Student: The target is a bacterial YdhG-like domain-containing protein, possibly just one domain of it. Its sequence is: MNANPDSVVEQVFTSYPVGIREPLLELRALIIEVAAATEGVGPLTETLKWGQPSYLTEQSKSGTTVRIDQFDEGHVAVLVNCQTTLIETARIAFPDLTYSKSRAIVLPTSDELPRDELGLFIAMALTYKLRK

The starting design, a 94-residue minibinder, is: QEFDLRRIRNAAREFFGKRFGIEDSAVDEFFDAALRENRDITTLMSLRDFLEDMAAYFRSYLSPGDLAAYYADEDDFEDFEYDFYDFIIAELAQ

Co-folded model of the target and the binder:
């Protein structure tokens, strides 16, 4: 994965309030870690989609885009395309997490991130096209 | 900060109509429904949420053949939604 964001993505991270930025940087690091640990994923491309930091499997074509963003004043989100089945699957596998529509896992900044659950979700997203 | 909804509506009409033949009235009804529901679209987050809902709605009426005119295969179909957002933002920047 190319770990160096361009100036546009870096500007977006800098624009978040500190209490939001720190959890988002943790999510970014987890996405990179999961990609490196997951067979078939290869390098990620970091860019903006919907104006949000986004992680694409452009080279391998293994998965669907994972996005992260502020959700509201006290929450961050991991987002995926609403046309996928990923959120539906996550609701069944991780019923105690909070979701928005069919596009987001919603995470309070007041709590530690649920890294085990998120790691499994991210791996499912980054290998989404290998399973169809 | 308030977004110019007339410009957003006109841009959406152009994007869906020109590329996919979706009638202006279908786009207008989506906006009119949002207004009847008093949907918040006053922040960037709420605008993105609204546009994402619109893209998902019209995506559901497009066949793979409709999308294939612009996107190489099923793996590229999500680019439709990214292109829509970029188109709207570019129109607002003018």
């Amino acid at each position: 994965m190319n770990a160096n964001p361009d100036s546009v993505v870096e500007q977006v991270f800098t624009s978040y309030p500190v209490g939001i930025r720190e959890p988002l940087l943790e999510l970014r690091a987890l996405i990179i870690e999961v990609a490196a640990a997951t067979e078939g994923v290869g390098p990620l491309t970091e860019t903006l989609k919907w104006g949000q930091p986004s992680y694409l499997t452009e080279q391998s074509k293994s998965g669907t885009t994972v996005r992260i963003d502020q959700f509201d004043e006290g929450h961050v989100a991991v987002l995926v395309n609403c046309q996928t089945t990923l959120i539906e699957t996550a609701r069944i596998a991780f019923p105690d997490l909070t979701y928005s529509k069919s596009r987001a896992i919603v995470l309070p900044t007041s709590d530690e991130l649920p890294r085990d659950e998120l790691g499994l979700f991210i791996a499912m997203a980054l290998t989404y096209k290998l399973r169809k | 900060q308030e977004f110019d909804l007339r410009r957003i509506r006109n841009a959406a009409r152009e994007f869906f109509g020109k590329r996919f033949g979706i009638e202006d009235s279908a786009v207008d009804e989506f906006f009119d429904a949002a207004l009847r529901e008093n949907r918040d679209i006053t922040t960037l987050m709420s605008l993105r949420d609204f546009l994402e809902d619109m893209a998902a709605y019209f995506r559901s009426y497009l066949s793979p053949g409709d999308l294939a005119a612009y996107y190489a295969d099923e793996d590229d179909f999500e680019d439709f939604e990214y292109d829509f957002y970029d188109f709207i933002i570019a129109e607002l920047a003018q």

Where does it sit on the target?

Tutor: Mostly on strands and loops. The target presents W50 on a loop, polar T64, T65 and N81, and basic R67, K101, R103, K129 and K132. The binder meets them mainly with helices 3 and 5. Every structure and binding effect here is computed rather than measured.

Student: Call the best design so far the parent. How do the binder mutations E74D and Y85F change its predicted binding?

Tutor: They erode it severely. In the parent, loop residue E74 has no steady contact, while Y85 on helix 5 rests against the target's W50. The variant cannot be placed reliably, so contacts cannot explain this large loss from two conservative changes.

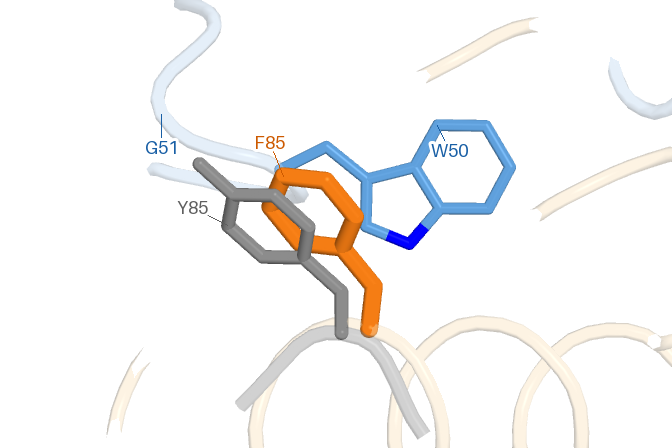
Y85F near the target's W50 and G51, with the old side chain gray, the new one orange and target residues blue. Only one of the repeated predictions is pictured each time, with dashes for its possible hydrogen bonds; the text counts only contacts that most of the models share.

Student: True or false: with E78Q and Y82F, predicted binding falls below the parent's.

Tutor: True, far below. On helix 5, E78 hydrogen-bonds to the target's T64 and T65, and Y82 also bonds to T65. Q78 keeps only the T64 bond, and F82 stays against the target's K49 and W50 but lacks a hydroxyl. Losing both bonds to T65 may be the cost.

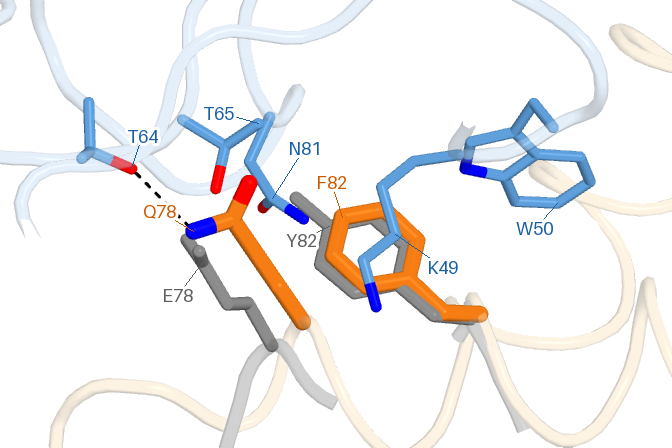
E78Q and Y82F with the target's K49, W50, T64, T65 and N81.

Student: What happens if we go with E81Q and Y82Q?

Tutor: Predicted binding gets much weaker. On helix 5, Q81 preserves E81's contact with the target's W50 and hydrogen bond to its N81. Q82 trades the ring contact with W50 and the T65 bond for a bond to W50's backbone. That suggests position 82, but neither mutation is isolated.

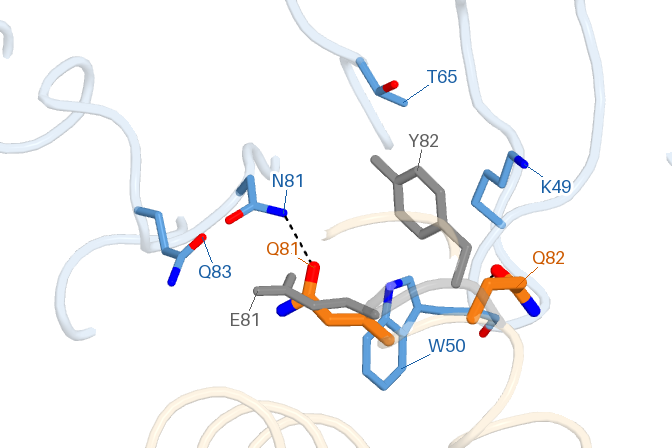
E81Q and Y82Q with the target's K49, W50, T65 and N81.

Student: Is it correct that the F31Y and I89E variant outperforms the parent?

Tutor: Incorrect; it is predicted to underperform badly. Position 31 on helix 2 has no steady target contact either way. On helix 5, E89 reaches the target's W50, which I89 does not, but the binder shifts and its D49 loses a salt bridge to the target's K101. Making two hydrophobic residues more polar may disturb the binder's own packing.

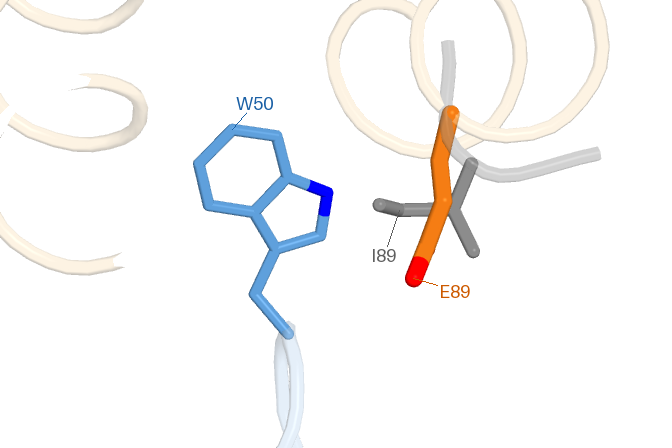
I89E beside the target's W50.

Student: Summarise the consequence of R48K with Y85F.

Tutor: Reduced binding, in the prediction. R48 on helix 3 forms a salt bridge with the target's D69 and hydrogen-bonds to the backbone of its W50 and G51. Lysine, with one amino group in place of arginine's branched tip, keeps all but the G51 bond. F85 still touches W50, but the binder's D75 loses its bonds to the target's K129 and K132.

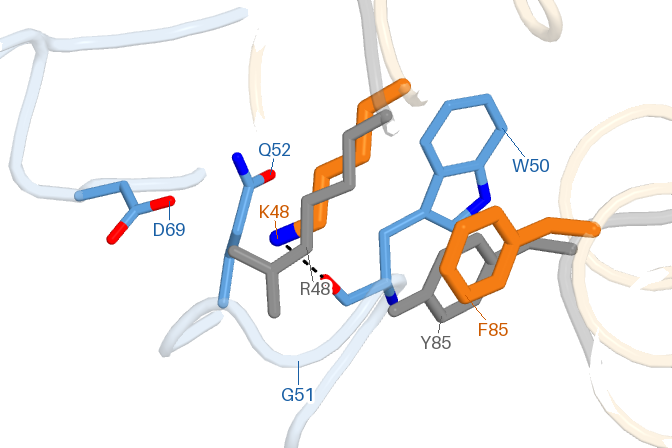
R48K and Y85F with the target's W50, G51 and D69.

Student: Do D49N and D75N strengthen or weaken the complex?

Tutor: They weaken the modelled complex greatly. D49 on helix 3 pairs with the target's K101 and R103, whereas N49 manages only a hydrogen bond to R103. Loop residue D75 engages the target's K129 and K132, and N75 engages neither steadily. The shapes hardly change, so the missing negative charges probably matter.

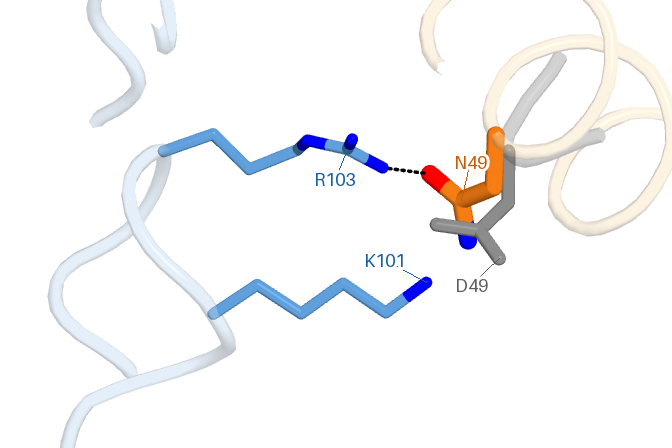
D49N with the target's K101 and R103.

Student: Briefly, how do A55G and Y85L change binding?

Tutor: They erode predicted binding sharply. In the parent, A55 on helix 3 grazes the target's W50 and Y85 lies against it. The variant has no trustworthy placement. Glycine can loosen a helix and leucine lacks a flat ring, but both explanations are guesses.

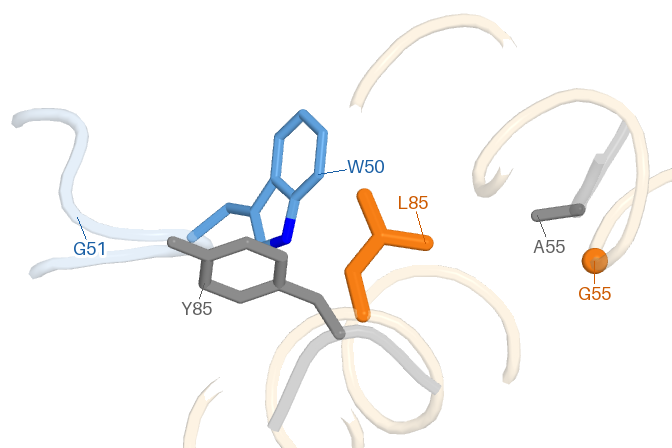
A55G and Y85L near the target's W50 and G51.

Student: True or false: with E52Y and D53W, the binder is expected to bind less well than the parent.

Tutor: True, much less well. On helix 3, E52 touches the target's W50 and forms salt bridges with its R67 and R103, while D53 pairs with its K101 and R103. No dependable arrangement emerges for the variant. Two bulky rings may crowd this basic patch while removing the charges that complement it.

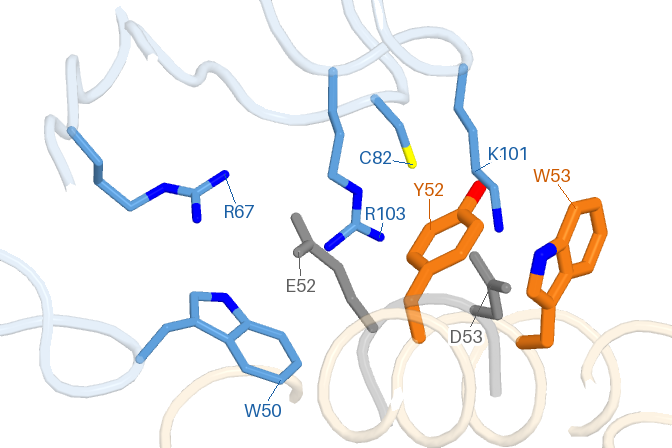
E52Y and D53W with the target's W50, R67, K101 and R103.

Student: What happens with E74D and E81G?

Tutor: Predicted binding improves, and this becomes the parent. D74 just brushes the target's K129. G81 gives up the bond to the target's N81 and most contact with W50, while the binder's E78 gains contact with N81 and a bond to T65's backbone. Removing a side chain may let E78 settle closer, though neither mutation is tested alone.

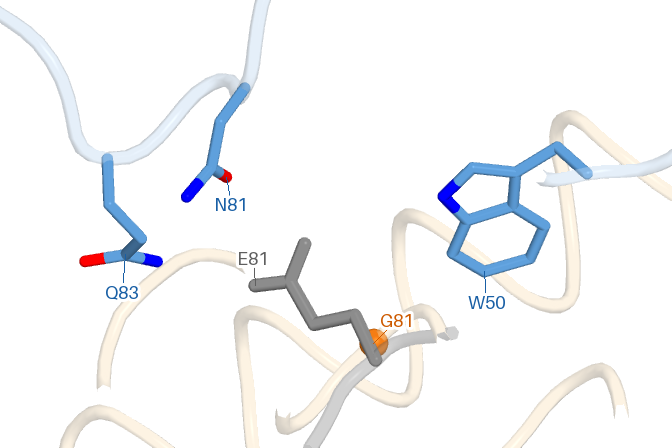
E81G with the target's W50, N81 and Q83.

Student: Is it correct that adding T42D and R59Y outperforms this new parent?

Tutor: Incorrect; the variant underperforms in the prediction. Loop position 42 has no steady contact before or after. Y59 on helix 3 leans on the target's Q83, which R59 only skims. However, the binder's R48 loses its bond to the target's G51 and D49 its bridge to K101, perhaps outweighing that gain.

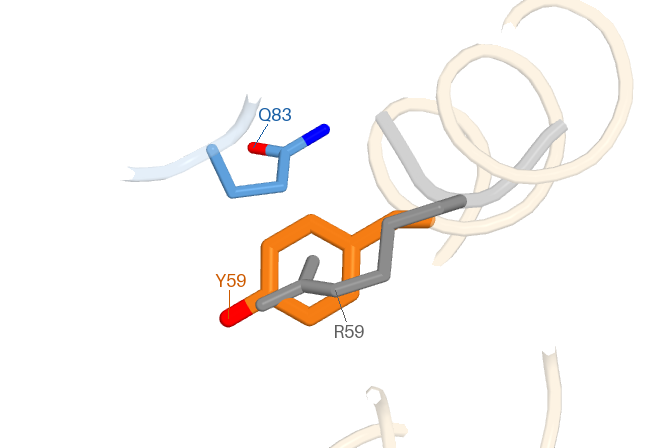
R59Y beside the target's Q83.

Student: Summarise the consequence of E52M with Y82S.

Tutor: Reduced predicted binding. M52 keeps contact with the target's W50 and R103 but cannot form glutamate's salt bridges. S82 bonds to W50's backbone but loses the ring contact and the T65 bond. The binder's L51 also leaves W50, so thinner cover of that tryptophan may contribute.

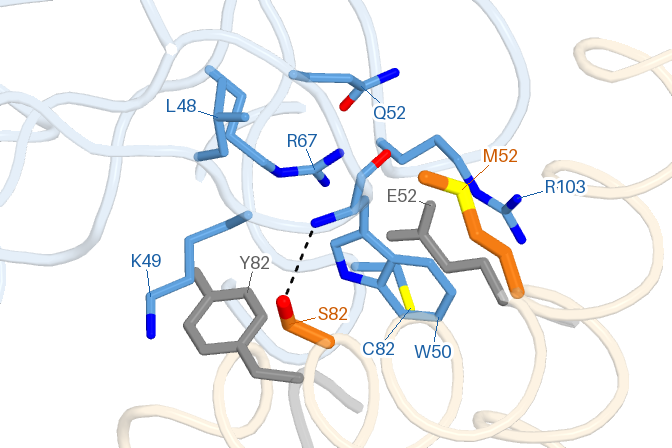
E52M and Y82S with the target's K49, W50, R67 and R103.

Student: Do E52M and R59Y together strengthen or weaken the complex?

Tutor: They strengthen the modelled complex, and both are carried forward. M52 again gives up the bridges to the target's R67 and R103 while lying against W50 and R103, where a flexible, nonpolar chain plausibly fits. Y59 rests on the target's Q83, and the binder's F77 gains contact with the target's C82. Each mutation also appears in a losing pair, so the credit belongs to the combination.

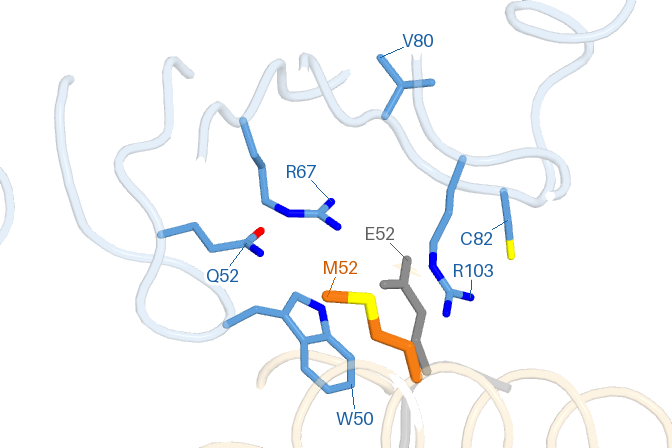
E52M with the target's W50, R67, C82 and R103.

Student: How do Y82S and Y85F change binding from that parent?

Tutor: They leave predicted binding about as it is, so the parent stays. S82 again swaps its ring contact and T65 bond for a bond to the backbone of the target's W50. F85 stays against W50, and the binder's R48 and A55 move onto it as L51 leaves. That may compensate; neither tyrosine appears indispensable in this setting.

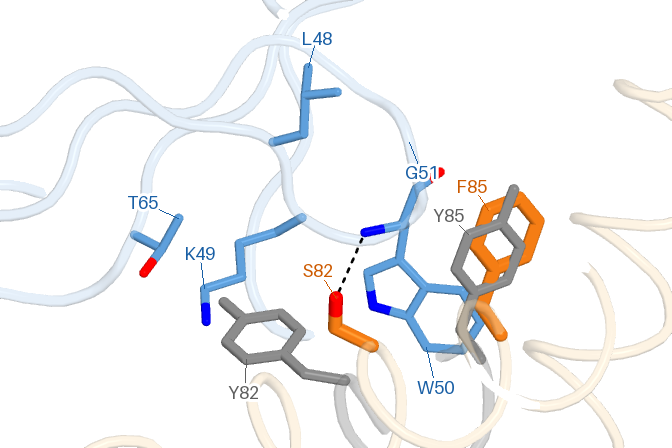
Y82S and Y85F with the target's K49, W50, G51 and T65.

Student: True or false: with R48F and D74E, predicted binding no longer matches the parent's.

Tutor: True; it is weaker. F48 touches the target's W50, Q52, L79 and R103, but forfeits arginine's backbone bonds and bridge to D69. E74 moves its salt bridge from the target's K132 to K129. Since position 74 keeps a charge partner, the lost polar bonds at 48 are the likelier cause.

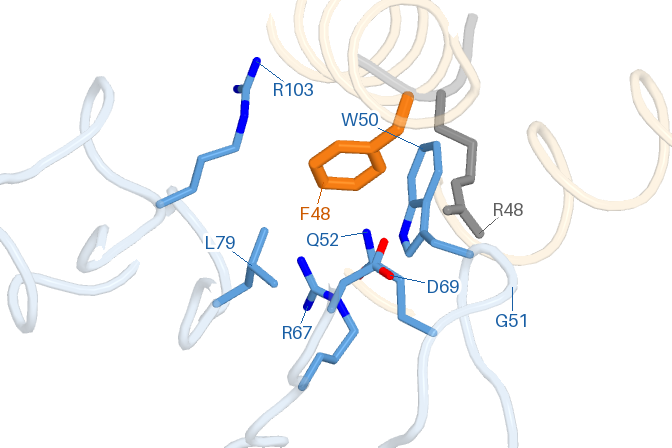
R48F with the target's W50, G51, Q52, D69, L79 and R103.

Student: What happens if we go with A55M and Y82S?

Tutor: Predicted binding gets weaker. Though larger, M55 loses alanine's light touch on the target's W50. S82 makes the same trade as before, while the binder's L51 leaves W50 and E78 loses its bond to the target's T64. Unlike in the trial pairing Y82S with Y85F, position 55 offers no compensating contact, which may explain the difference.

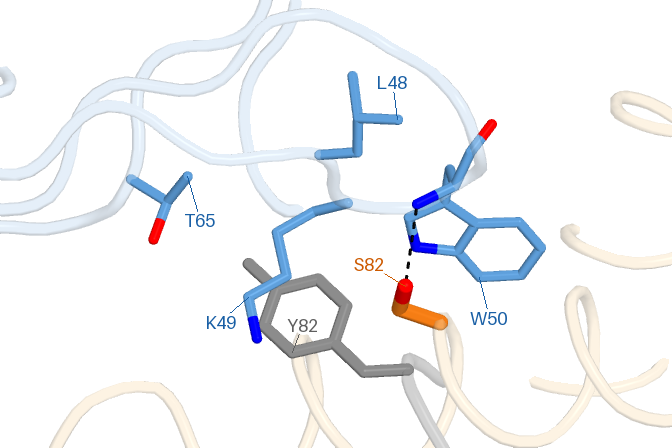
Y82S with the target's K49, W50 and T65.

Student: Is it correct that L51Q with Y82W outperforms the parent?

Tutor: Incorrect; it is predicted to do far worse. In the parent, L51 on helix 3 and Y82 both lie against the target's W50. The variant's position is too uncertain to read contacts from. Glutamine removes a hydrophobic surface and tryptophan may be too bulky, but their effects cannot be separated.

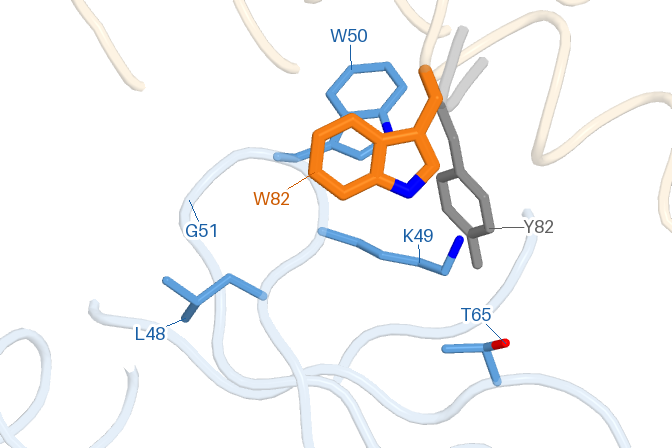
Y82W with the target's K49, W50 and T65.

Student: Which design comes out best overall?

Tutor: The one carrying E52M, R59Y, E74D and E81G. It is predicted to bind better than the start, with a confidently modelled interface. Its sequence is: QEFDLRRIRNAAREFFGKRFGIEDSAVDEFFDAALRENRDITTLMSLRDFLMDMAAYFYSYLSPGDLAAYYADDDDFEDFGYDFYDFIIAELAQ

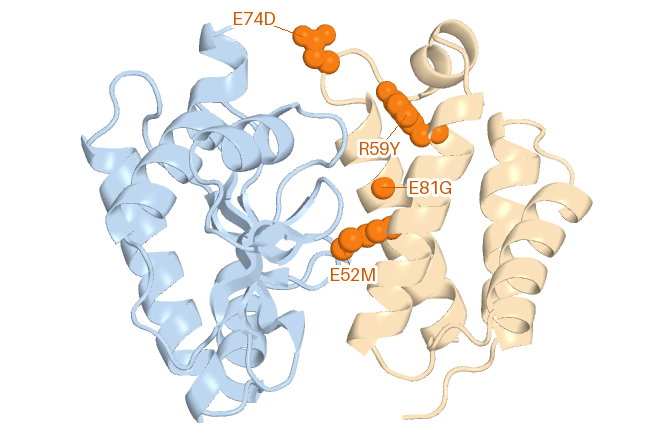
The whole final complex, with the target pale blue, the binder pale orange and side chains that differ from the start as orange spheres.

Student: So what does this target want from a binder?

Tutor: The predictions favor hydrophobic cover for the target's W50, supplied by the binder's L51, M52, Y82 and Y85. Around it, they favor arginine at binder position 48 for the target's D69 and the W50 and G51 backbone, and glutamate at 78 for T64 and T65. Aspartates at 49 and 53 complement the target's K101 and R103, and those at 74 and 75 meet K132 and K129. The binder's Y59 and F77 lie against the target's Q83, while small residues at 55 and 81 appear to fit.

They disfavor neutralising D49 and D75 together, putting bulky rings at 52 and 53, replacing R48, or thinning the cover on W50 without compensation. Because every trial pairs two mutations, these preferences are inferences that depend on the surrounding residues.